Transcription regulators of the MarR family bind DNA, and the target here, an HTH marR-type domain-containing protein from Paenibacillaceae, belongs to that family. The site lies mostly on its helices, where leucine, valine, isoleucine, tryptophan and tyrosine side chains form a greasy surface interrupted by acidic and basic residues. The chemical problem is therefore twofold: a binder must bury enough hydrophobic surface to hold on, yet leave no charge or polar group stranded. Throughout this account, structures and binding effects alike were computed, and none was measured.

Target sequence: MGRWCLLVALKSSGRAMVPSELSDDLAVTRANISNLLNALEQAGRIQRNFDPTNRRRILVSLTPEGHEIILNVWPVYEQTIAQNVGNKLTLEEQEQLKNLLKKLF

The starting design was a minibinder of three helices:

Starting binder sequence: SNYSYKELAFYIFLLFLEFLAKKAIKKYAELYKKAKDDKKKRKEIKARLKIAKAIEGIGKEIEKKLKFDKIDELV

Computed backbone of the complex, before any changes:
């Protein structure tokens, strides 16, 4: 489950992220995030580069191929959600539910 | 449009719902321990913790229905 979530996290942030931020966002171990990053880098979806302001840090970012795969897969994800959740809620109900749940976090 | 953006935000929110709930559970469990001398605060935190655990359960059911394993195979 984690590969898709990791790509969406990077896309949603609009920036490069350090691995610890990704592990926090996905509530997973550092070993698990390392495995996800290795798989996605091998597939050409992400790249890891040294932070130019702190060479002890690695920054994770989407490649052009990573942006493309999100664009191509997003309709599949969206259709699945619409069939299982979205069709049961109006747009207003979706917004209300999201806002109510966000108050609890 | 506003509809497209709101739907996008909602679908992203659902994707991360379980993770947000897990983080909230950890946060409230720590706050509960820190409030051991304040019965009113402990009662409030316990109520929030119960809700966060219920939301985690909802997030897990959404993950099953959306078959996230199959989506991961596409990327």
């Amino acid at each position: 489950m984690g590969r898709w979530c990791l790509l969406v996290a990077l896309k949603s942030s609009g920036r490069a992220m350090v691995p610890s931020e990704l592990s926090d966002d996905l509530a997973v171990t550092r070993a698990n995030i390392s495995n996800l990053l290795n798989a996605l880098e091998q597939a050409g979806r992400i790249q890891r580069n040294f932070d130019p302001t702190n060479r002890r840090r690695i920054l994770v970012s989407l490649t052009p191929e990573g942006h493309e795969i999100i664009l191509n897969v997003w309709p599949v994800y969206e259709q699945t959600i619409a069939q299982n959740v979205g069709n049961k809620l109006t747009l207003e109900e979706q917004e209300q539910l999201k806002n109510l749940l966000k108050k609890l976090f | 449009s506003n509809y497209s953006y709101k739907e996008l935000a909602f679908y992203i929110f659902l994707l991360f719902l379980e993770f947000l709930a897990k983080k909230a559970i950890k946060k409230y469990a720590e706050l509960y321990k820190k409030a051991k001398d304040d019965k009113k605060k402990r009662k409030e935190i316990k109520a929030r913790l119960k809700i966060a655990k219920a939301i985690e359960g909802i997030g897990k059911e959404i993950e099953k229905k959306l078959k996230f394993d199959k989506i991961d195979e596409l990327v």

Binder helix 1 supplied most of the modelled contact. Phe10 lay against target Val85, Leu89, Gln94 and Leu97, while Leu15 and Phe16 reached target Cys5 and Val8. In helix 3, the side chain of Asp72 hydrogen-bonded to the target backbone from Met1 to Trp4. This design was the first incumbent.

## Glu7→Lys, Ile12→Arg and Phe16→Trp

For the binder carrying Glu7→Lys in the N-terminal loop with Ile12→Arg and Phe16→Trp in helix 1, association with the target was predicted to be strongly disfavored relative to the incumbent, which was retained. Ile12 had rested on target Val8 and Trp74; Arg12 kept Val8 and formed a salt bridge with Asp25, but lost Trp74. Trp16 gave up Val8 for Leu26, and Lys7 lost Leu91. Possibly the new ion pair did not repay the lost hydrophobic contact.

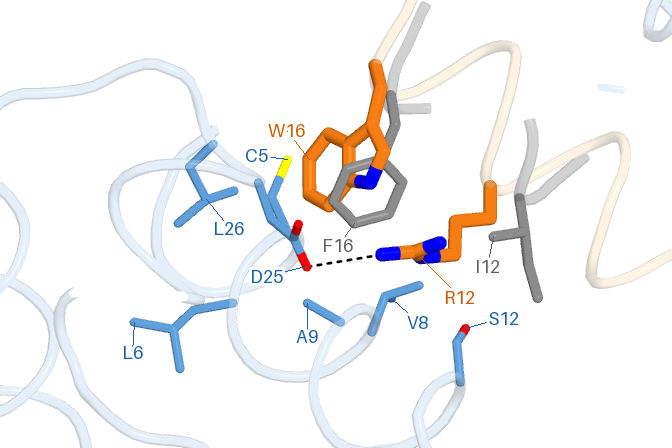
Binder mutations Phe16→Trp and Ile12→Arg near target Cys5, Val8, Ala9, Ser12 and Asp25, with the old side chains gray, the new ones orange and target residues blue. These views use one predicted model apiece and draw its polar contacts as dashes; the text counts only contacts that most of the models share.

## Phe10→Met and Glu63→Ile

Helix 1 Phe10→Met and helix 2 Glu63→Ile in the binder: together they were predicted to weaken binding to the target greatly, and the incumbent stood. Phe10 had filled a pocket lined by target Val85, Leu89, Gln94 and Leu97, and Glu63 had touched Met1. The mutant could not be placed reliably, so its new contacts are unknown. Losing the aromatic ring at position 10 may have contributed.

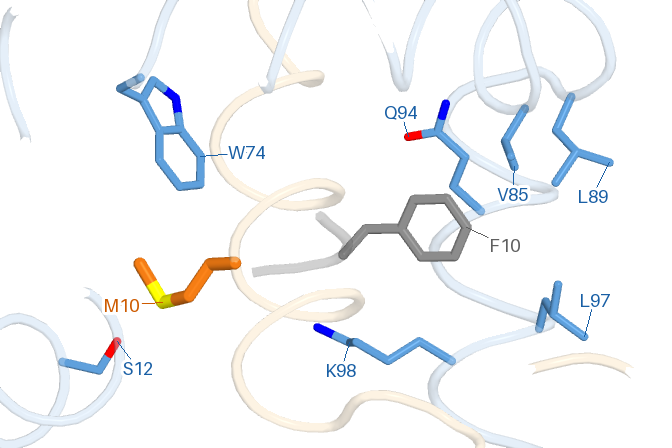
Binder mutation Phe10→Met, the variant laid onto the earlier design's pose, near target Val85, Leu89, Gln94 and Leu97.

## Leu8→Phe and Tyr11→Ser

Relative to the incumbent, Leu8→Phe in the loop and Tyr11→Ser in helix 1 made the binder a better predicted binder of the target, and both were carried forward. Phe8 still covered target Trp74. Tyr11 had lain against Trp74, Glu78 and Ile81; the smaller Ser11 kept the backbone hydrogen bond to Tyr77 and added one to Glu78. A small polar group probably suits this acidic neighbor, although the two mutations were not separated.

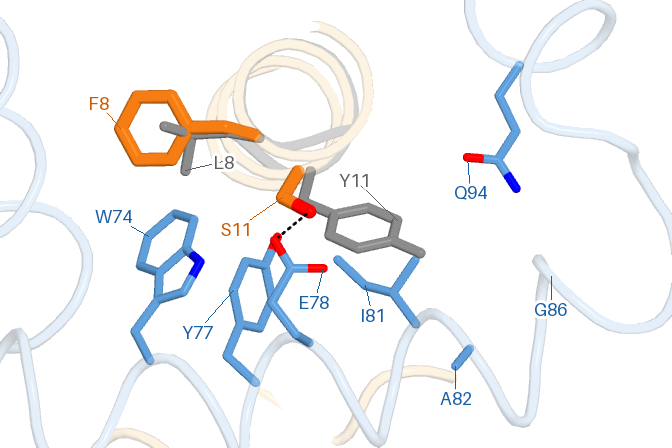
Binder mutations Tyr11→Ser and Leu8→Phe near target Trp74, Tyr77, Glu78 and Ile81.

## Lys6→Glu, Leu66→Phe and Phe68→Leu

Predicted binding after Lys6→Glu in the loop, Leu66→Phe in helix 2 and Phe68→Leu in helix 3 was better than that of the incumbent, and this mutant replaced it. Residue 6 moved from target Glu95 to Lys102, a change from like to opposite charge that plausibly helped. Phe66 kept Ile81 and Asn84 and exchanged Thr80 for Val85, while Leu68 held the same Met1 and Tyr77 as the phenylalanine before it.

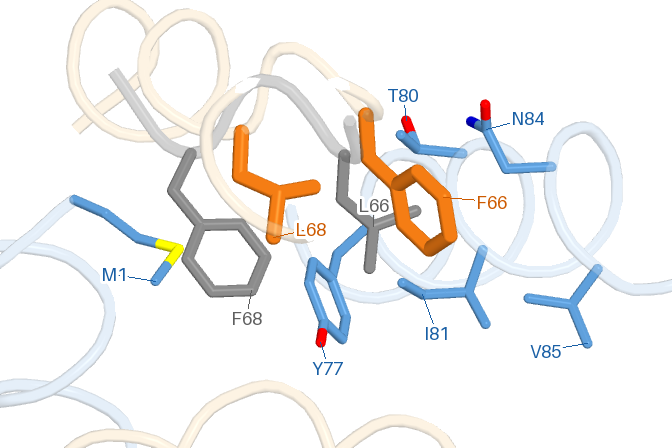
Binder mutations Leu66→Phe and Phe68→Leu near target Met1, Tyr77, Ile81, Asn84 and Val85.

## Phe16→Tyr, Lys26→Ile and Glu30→Lys

If Phe16→Tyr, Lys26→Ile and Glu30→Lys were made, all in helix 1, binding to the target would, by prediction, probably be about unchanged; the incumbent was kept. Residues 26 and 30 had no steady target contact before or after. Tyr16 retained target Val8 and Leu26, and its side chain hydrogen-bonded to the backbone of Cys5 and Ala9. That polar gain may have offset the hydrophobic contact given up.

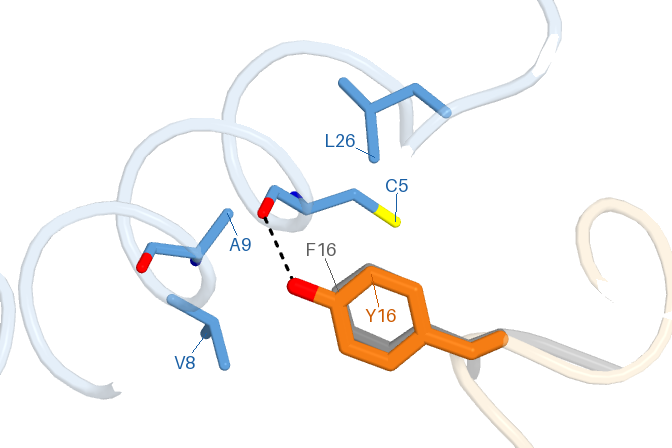
Binder mutation Phe16→Tyr near target Cys5, Val8, Ala9 and Leu26.

## Phe8→Met, Leu15→Tyr and Leu68→Gly

For the binder carrying Phe8→Met in the loop, Leu15→Tyr in helix 1 and Leu68→Gly in helix 3, association with the target was predicted to be far less favorable than for the incumbent, which stayed in place. Met8 kept the backbone hydrogen bond to target Lys98. Tyr15 lost Val8 but held Met1, Trp4, Cys5 and Tyr77. Gly68, having no side chain, left Met1 and Tyr77 uncovered, a likely part of the cost.

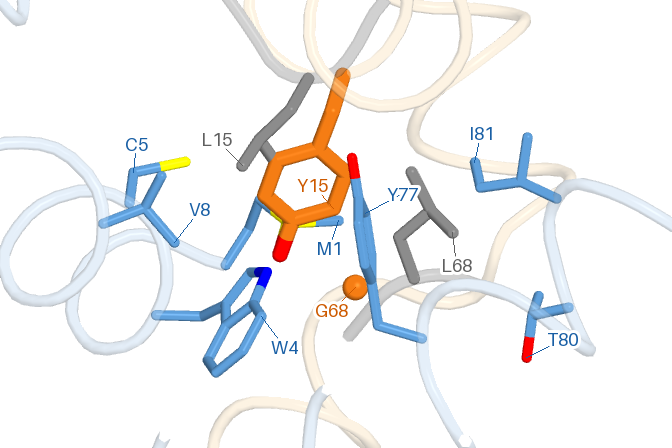
Binder mutations Leu15→Tyr and Leu68→Gly near target Met1, Trp4, Cys5, Val8 and Tyr77.

## Ile12→Asn and Phe16→Tyr

Helix 1 Ile12→Asn and Phe16→Tyr in the binder: the pair was predicted to weaken binding to the target severely, and the incumbent remained. Ile12 had covered target Val8 and Trp74, whereas Asn12 met Ile81 instead. Tyr16 left Cys5, Val8, Ala9 and Leu26 for slight contact with Lys98 and Lys102. Since Tyr16 had been tolerated without Asn12, the polar residue at position 12 is the likelier source of trouble.

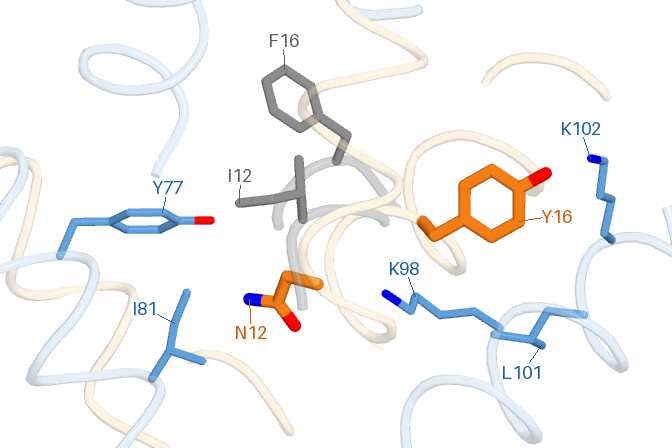
Binder mutations Phe16→Tyr and Ile12→Asn, the old binder laid onto the new pose, near target Ile81, Lys98 and Lys102.

## Tyr5→Gln and Lys22→Val

Relative to the incumbent, Tyr5→Gln in the loop and Lys22→Val in helix 1 made the binder a roughly equivalent predicted binder of the target, so neither was adopted. Residue 5 had no steady contact in either form. Lys22 and Val22 both lay against target Ala27, a small side chain that probably asks little of its partner.

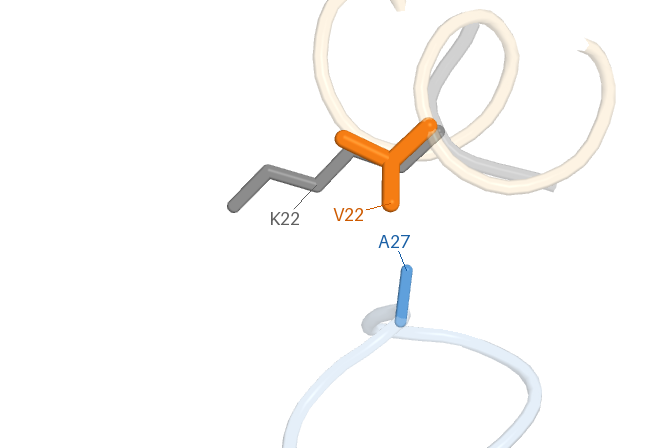
Binder mutation Lys22→Val near target Ala27.

## Phe10→Thr, Leu68→Asn and Ile71→Val

Predicted binding after Phe10→Thr in helix 1 with Leu68→Asn and Ile71→Val in helix 3 was far worse than that of the incumbent, which was retained. The three residues had covered target Val85 and Leu97, Met1 and Tyr77, and Trp4 and Val76 respectively. No reliable pose emerged for the mutant. All three changes removed hydrophobic bulk, which may explain the loss, but their shares cannot be divided.

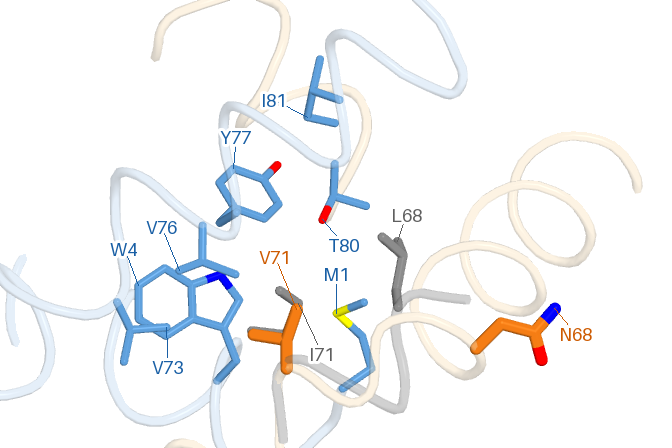
Binder mutations Ile71→Val and Leu68→Asn near target Met1, Trp4, Val76 and Tyr77.

## Phe19→Leu and Tyr28→Leu

If Phe19→Leu and Tyr28→Leu were made in helix 1, predicted binding to the target would probably be much the same; the incumbent was not replaced. Phe19 had touched target Cys5 and Leu26, and Leu19 kept only Leu26. Tyr28 had made slight contact with Leu104 and Phe105, which Leu28 lost. Position 19 seemingly needs a greasy side chain more than a ring.

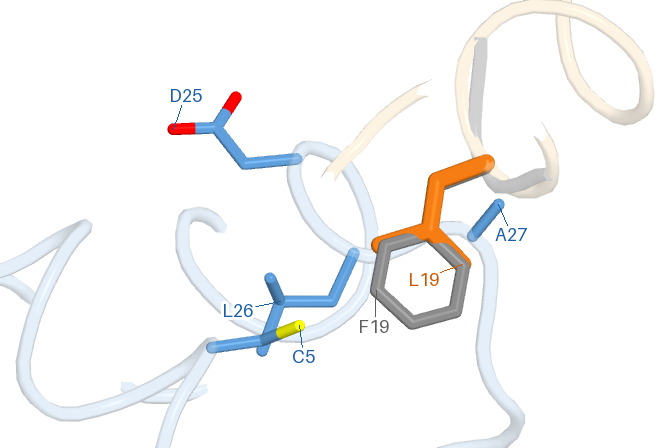
Binder mutation Phe19→Leu near target Cys5 and Leu26.

## Leu14→Val, Phe66→Asp and Ile71→Phe

For the binder carrying Leu14→Val in helix 1, Phe66→Asp in helix 2 and Ile71→Phe in helix 3, association with the target was predicted to be strongly disfavored against the incumbent, which stood. Phe66 had lain on target Ile81, Asn84 and Val85, and Ile71 on Trp4, Val76 and Tyr77. The mutant's pose was too uncertain to read, though a charge placed at that greasy patch is a plausible fault.

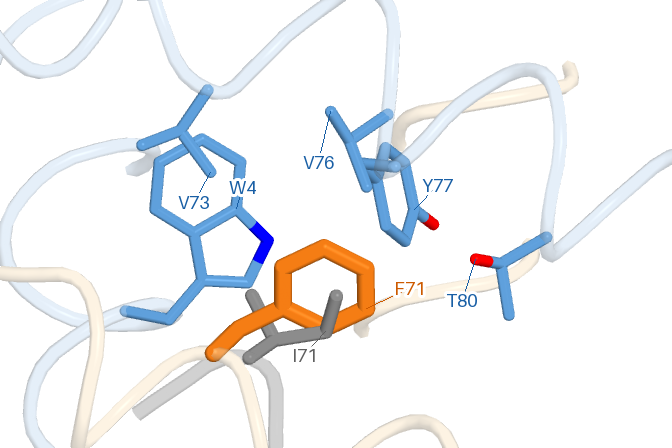
Binder mutation Ile71→Phe near target Trp4, Val76 and Tyr77.

## Ser11→Tyr and Phe66→Tyr

Helix 1 Ser11→Tyr and helix 2 Phe66→Tyr in the binder: these were predicted to weaken binding to the target greatly, and the incumbent held. Tyr11 kept the backbone hydrogen bond to target Tyr77 but lost the one to Glu78. Tyr66 gained a hydrogen bond to the backbone of Asn84 and lost Ile81. The bulk restored at position 11 may have been unwelcome, though either mutation could be responsible.

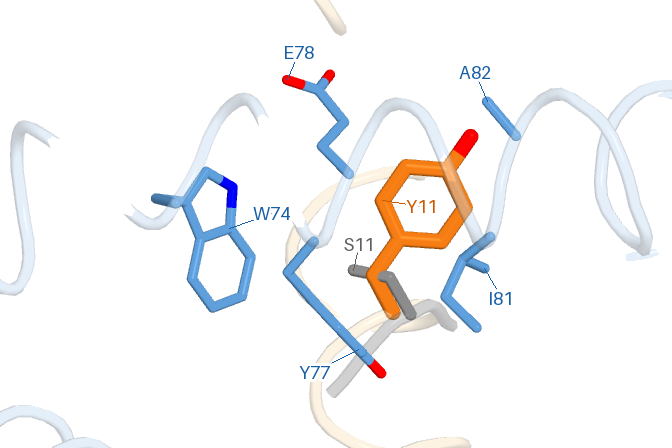
Binder mutation Ser11→Tyr near target Tyr77, Glu78, Ile81 and Ala82.

## Leu14→Val, Phe16→Met and Phe66→Leu

Relative to the incumbent, Leu14→Val and Phe16→Met in helix 1 with Phe66→Leu in helix 2 made the binder a far poorer predicted binder of the target, and none was kept. Met16 retained only slight contact with target Asp25 and Leu26, in place of Cys5, Val8, Ala9 and Leu26. Leu66 kept Asn84 but lost Ile81 and Val85. Two aromatic rings were gone, a probable cost.

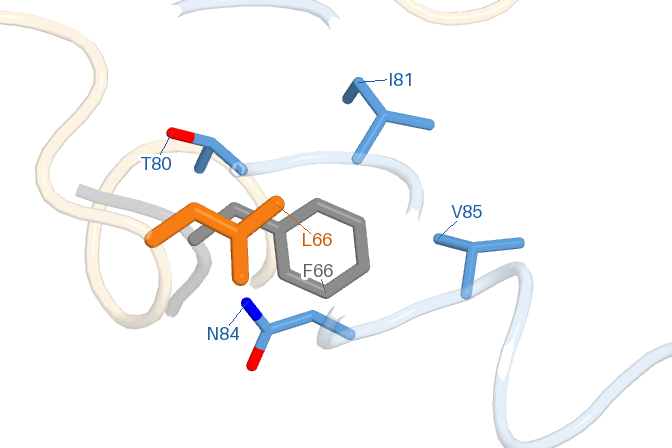
Binder mutation Phe66→Leu near target Thr80, Ile81, Asn84 and Val85.

## Tyr3→Leu, Tyr5→Glu and Asp69→Leu

Predicted binding after Tyr3→Leu and Tyr5→Glu in the loop and Asp69→Leu in helix 3 was worse than that of the incumbent, which was retained. Tyr3 had covered target Ser12, while Leu3 only grazed Asp25. Residue 5 made no steady contact, and residue 69 touched Met1 slightly in both forms. The lost Tyr3 contact is one possible reason.

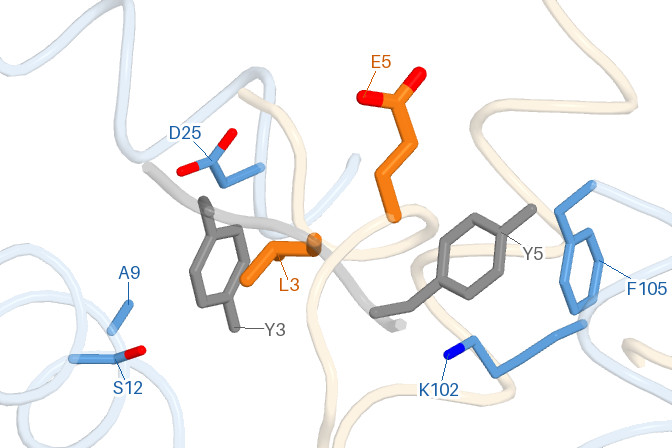
Binder mutations Tyr3→Leu and Tyr5→Glu near target Ser12 and Asp25.

## Leu14→Phe, Phe16→Tyr and Leu17→Ala

If Leu14→Phe, Phe16→Tyr and Leu17→Ala were made in helix 1, predicted binding to the target would probably be badly compromised; the incumbent stayed. Phe14 left target Tyr77, Ile81 and Val85 for a slight touch on Leu97, Tyr16 had no steady contact, and Ala17 scarcely reached Phe105. With Tyr16 tolerated earlier, the changed bulk at positions 14 and 17 is the more likely problem.

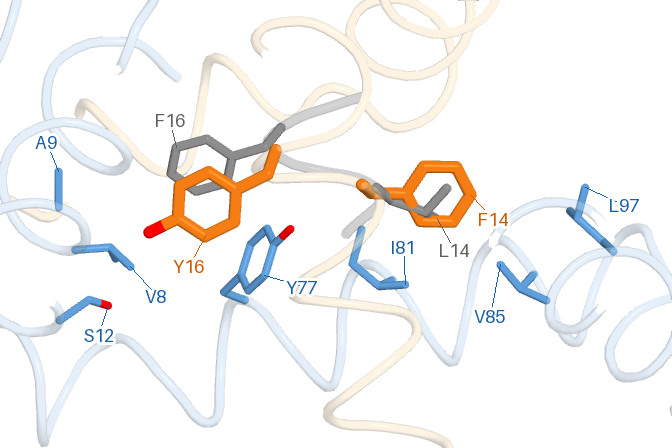
Binder mutations Phe16→Tyr and Leu14→Phe near target Val8, Ala9, Tyr77, Ile81, Val85 and Leu97.

## Phe16→Gln, Glu63→Met and Ile71→Tyr

For the binder carrying Phe16→Gln in helix 1, Glu63→Met in helix 2 and Ile71→Tyr in helix 3, association with the target was predicted to be much less favorable than for the incumbent, which stood. Tyr71 kept target Trp4, Val76 and Tyr77 and added a hydrogen bond to Thr80. Gln16, however, exchanged its hydrophobic neighbors for faint contact with Ser12, a likely penalty for a polar side chain there.

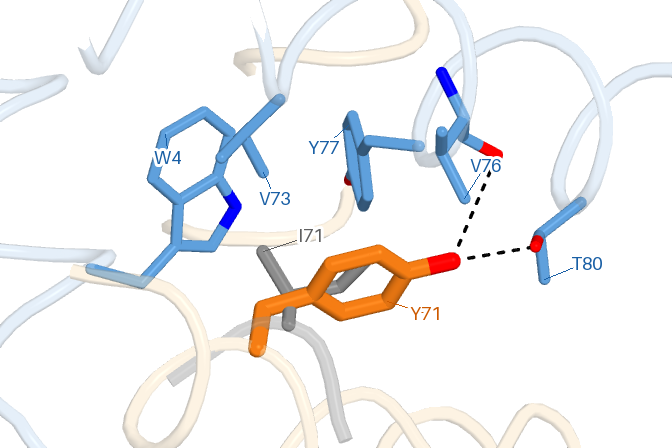
Binder mutation Ile71→Tyr near target Trp4, Val76, Tyr77 and Thr80.

## Phe8→His and Phe10→Trp

Loop Phe8→His and helix 1 Phe10→Trp in the binder: the two were predicted to weaken binding to the target, and the incumbent was kept. His8 lost the backbone hydrogen bond to target Lys98 but gained side-chain hydrogen bonds to Trp74 and Glu78. Trp10 kept Val85, Gln94 and Leu97 and added Lys98. These contacts do not explain the decline.

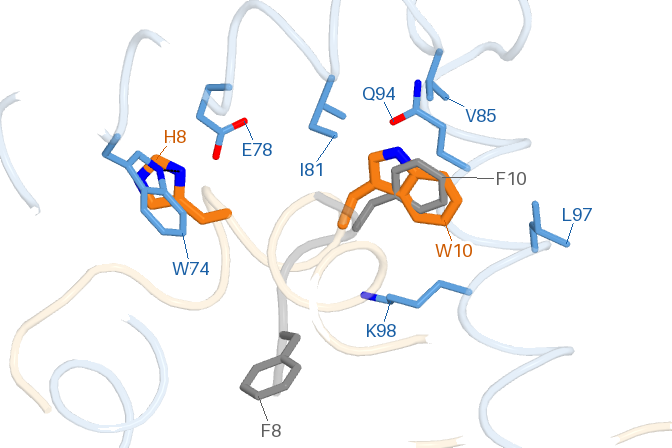
Binder mutations Phe10→Trp and Phe8→His near target Trp74, Glu78, Val85, Gln94, Leu97 and Lys98.

## Tyr5→Phe, Ala9→Gly and Phe19→Ile

Relative to the incumbent, Tyr5→Phe and Ala9→Gly in the loop with Phe19→Ile in helix 1 made the binder a better predicted binder of the target, and all three were carried forward. Phe5 had no steady contact, Gly9 touched target Lys98 as slightly as Ala9 had, and Ile19 held the same Cys5 and Leu26 as Phe19. The direct contacts barely changed, so the source of the gain is unclear.

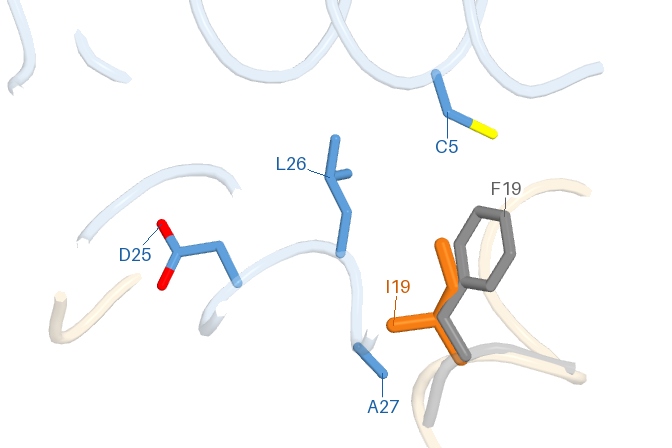
Binder mutation Phe19→Ile near target Cys5 and Leu26.

## The final design and what the target wants

This last mutant was the best overall, and was predicted to bind far better than the starting design.

Final binder sequence: SNYSFEEFGFSIFLLFLEILAKKAIKKYAELYKKAKDDKKKRKEIKARLKIAKAIEGIGKEIEKKFKLDKIDELV

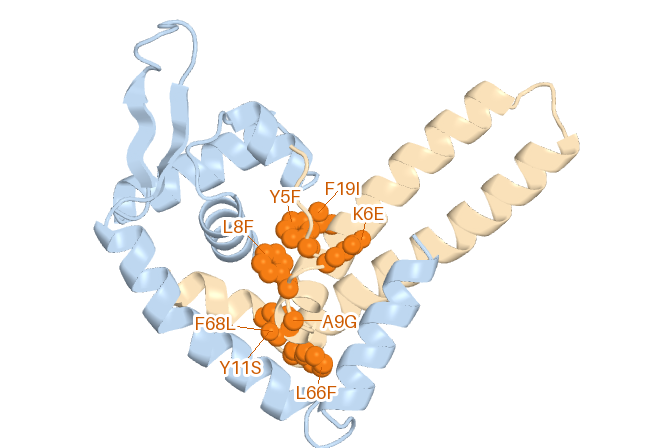
The whole final complex, with the target pale blue, the binder pale orange and the side chains that differ from the start shown as orange spheres.

The predictions favor a binder whose helix 1 presents a continuous hydrophobic face. Phenylalanine at position 10 is the safest choice against target Val85 and Leu97: methionine, threonine and tryptophan all appeared in losing mutants. Position 12 favors isoleucine near Trp74, since arginine and asparagine both accompanied large losses. Position 16 favors phenylalanine, with tyrosine tolerated in one setting. Leucine should be kept at 14, 15 and 17, and position 19 accepts several greasy side chains.

Elsewhere, phenylalanine at 66, leucine at 68 and isoleucine at 71 fit the patches around Ile81, Tyr77 and Trp4. Serine at 11 suits Glu78, glutamate at 6 suits Lys102, and Asp72, never varied, holds the target's N-terminal backbone. What to avoid is polarity or lost bulk within the greasy contacts, even where it brings a new hydrogen bond or salt bridge. Because most mutations were tried in groups, these preferences remain provisional position by position.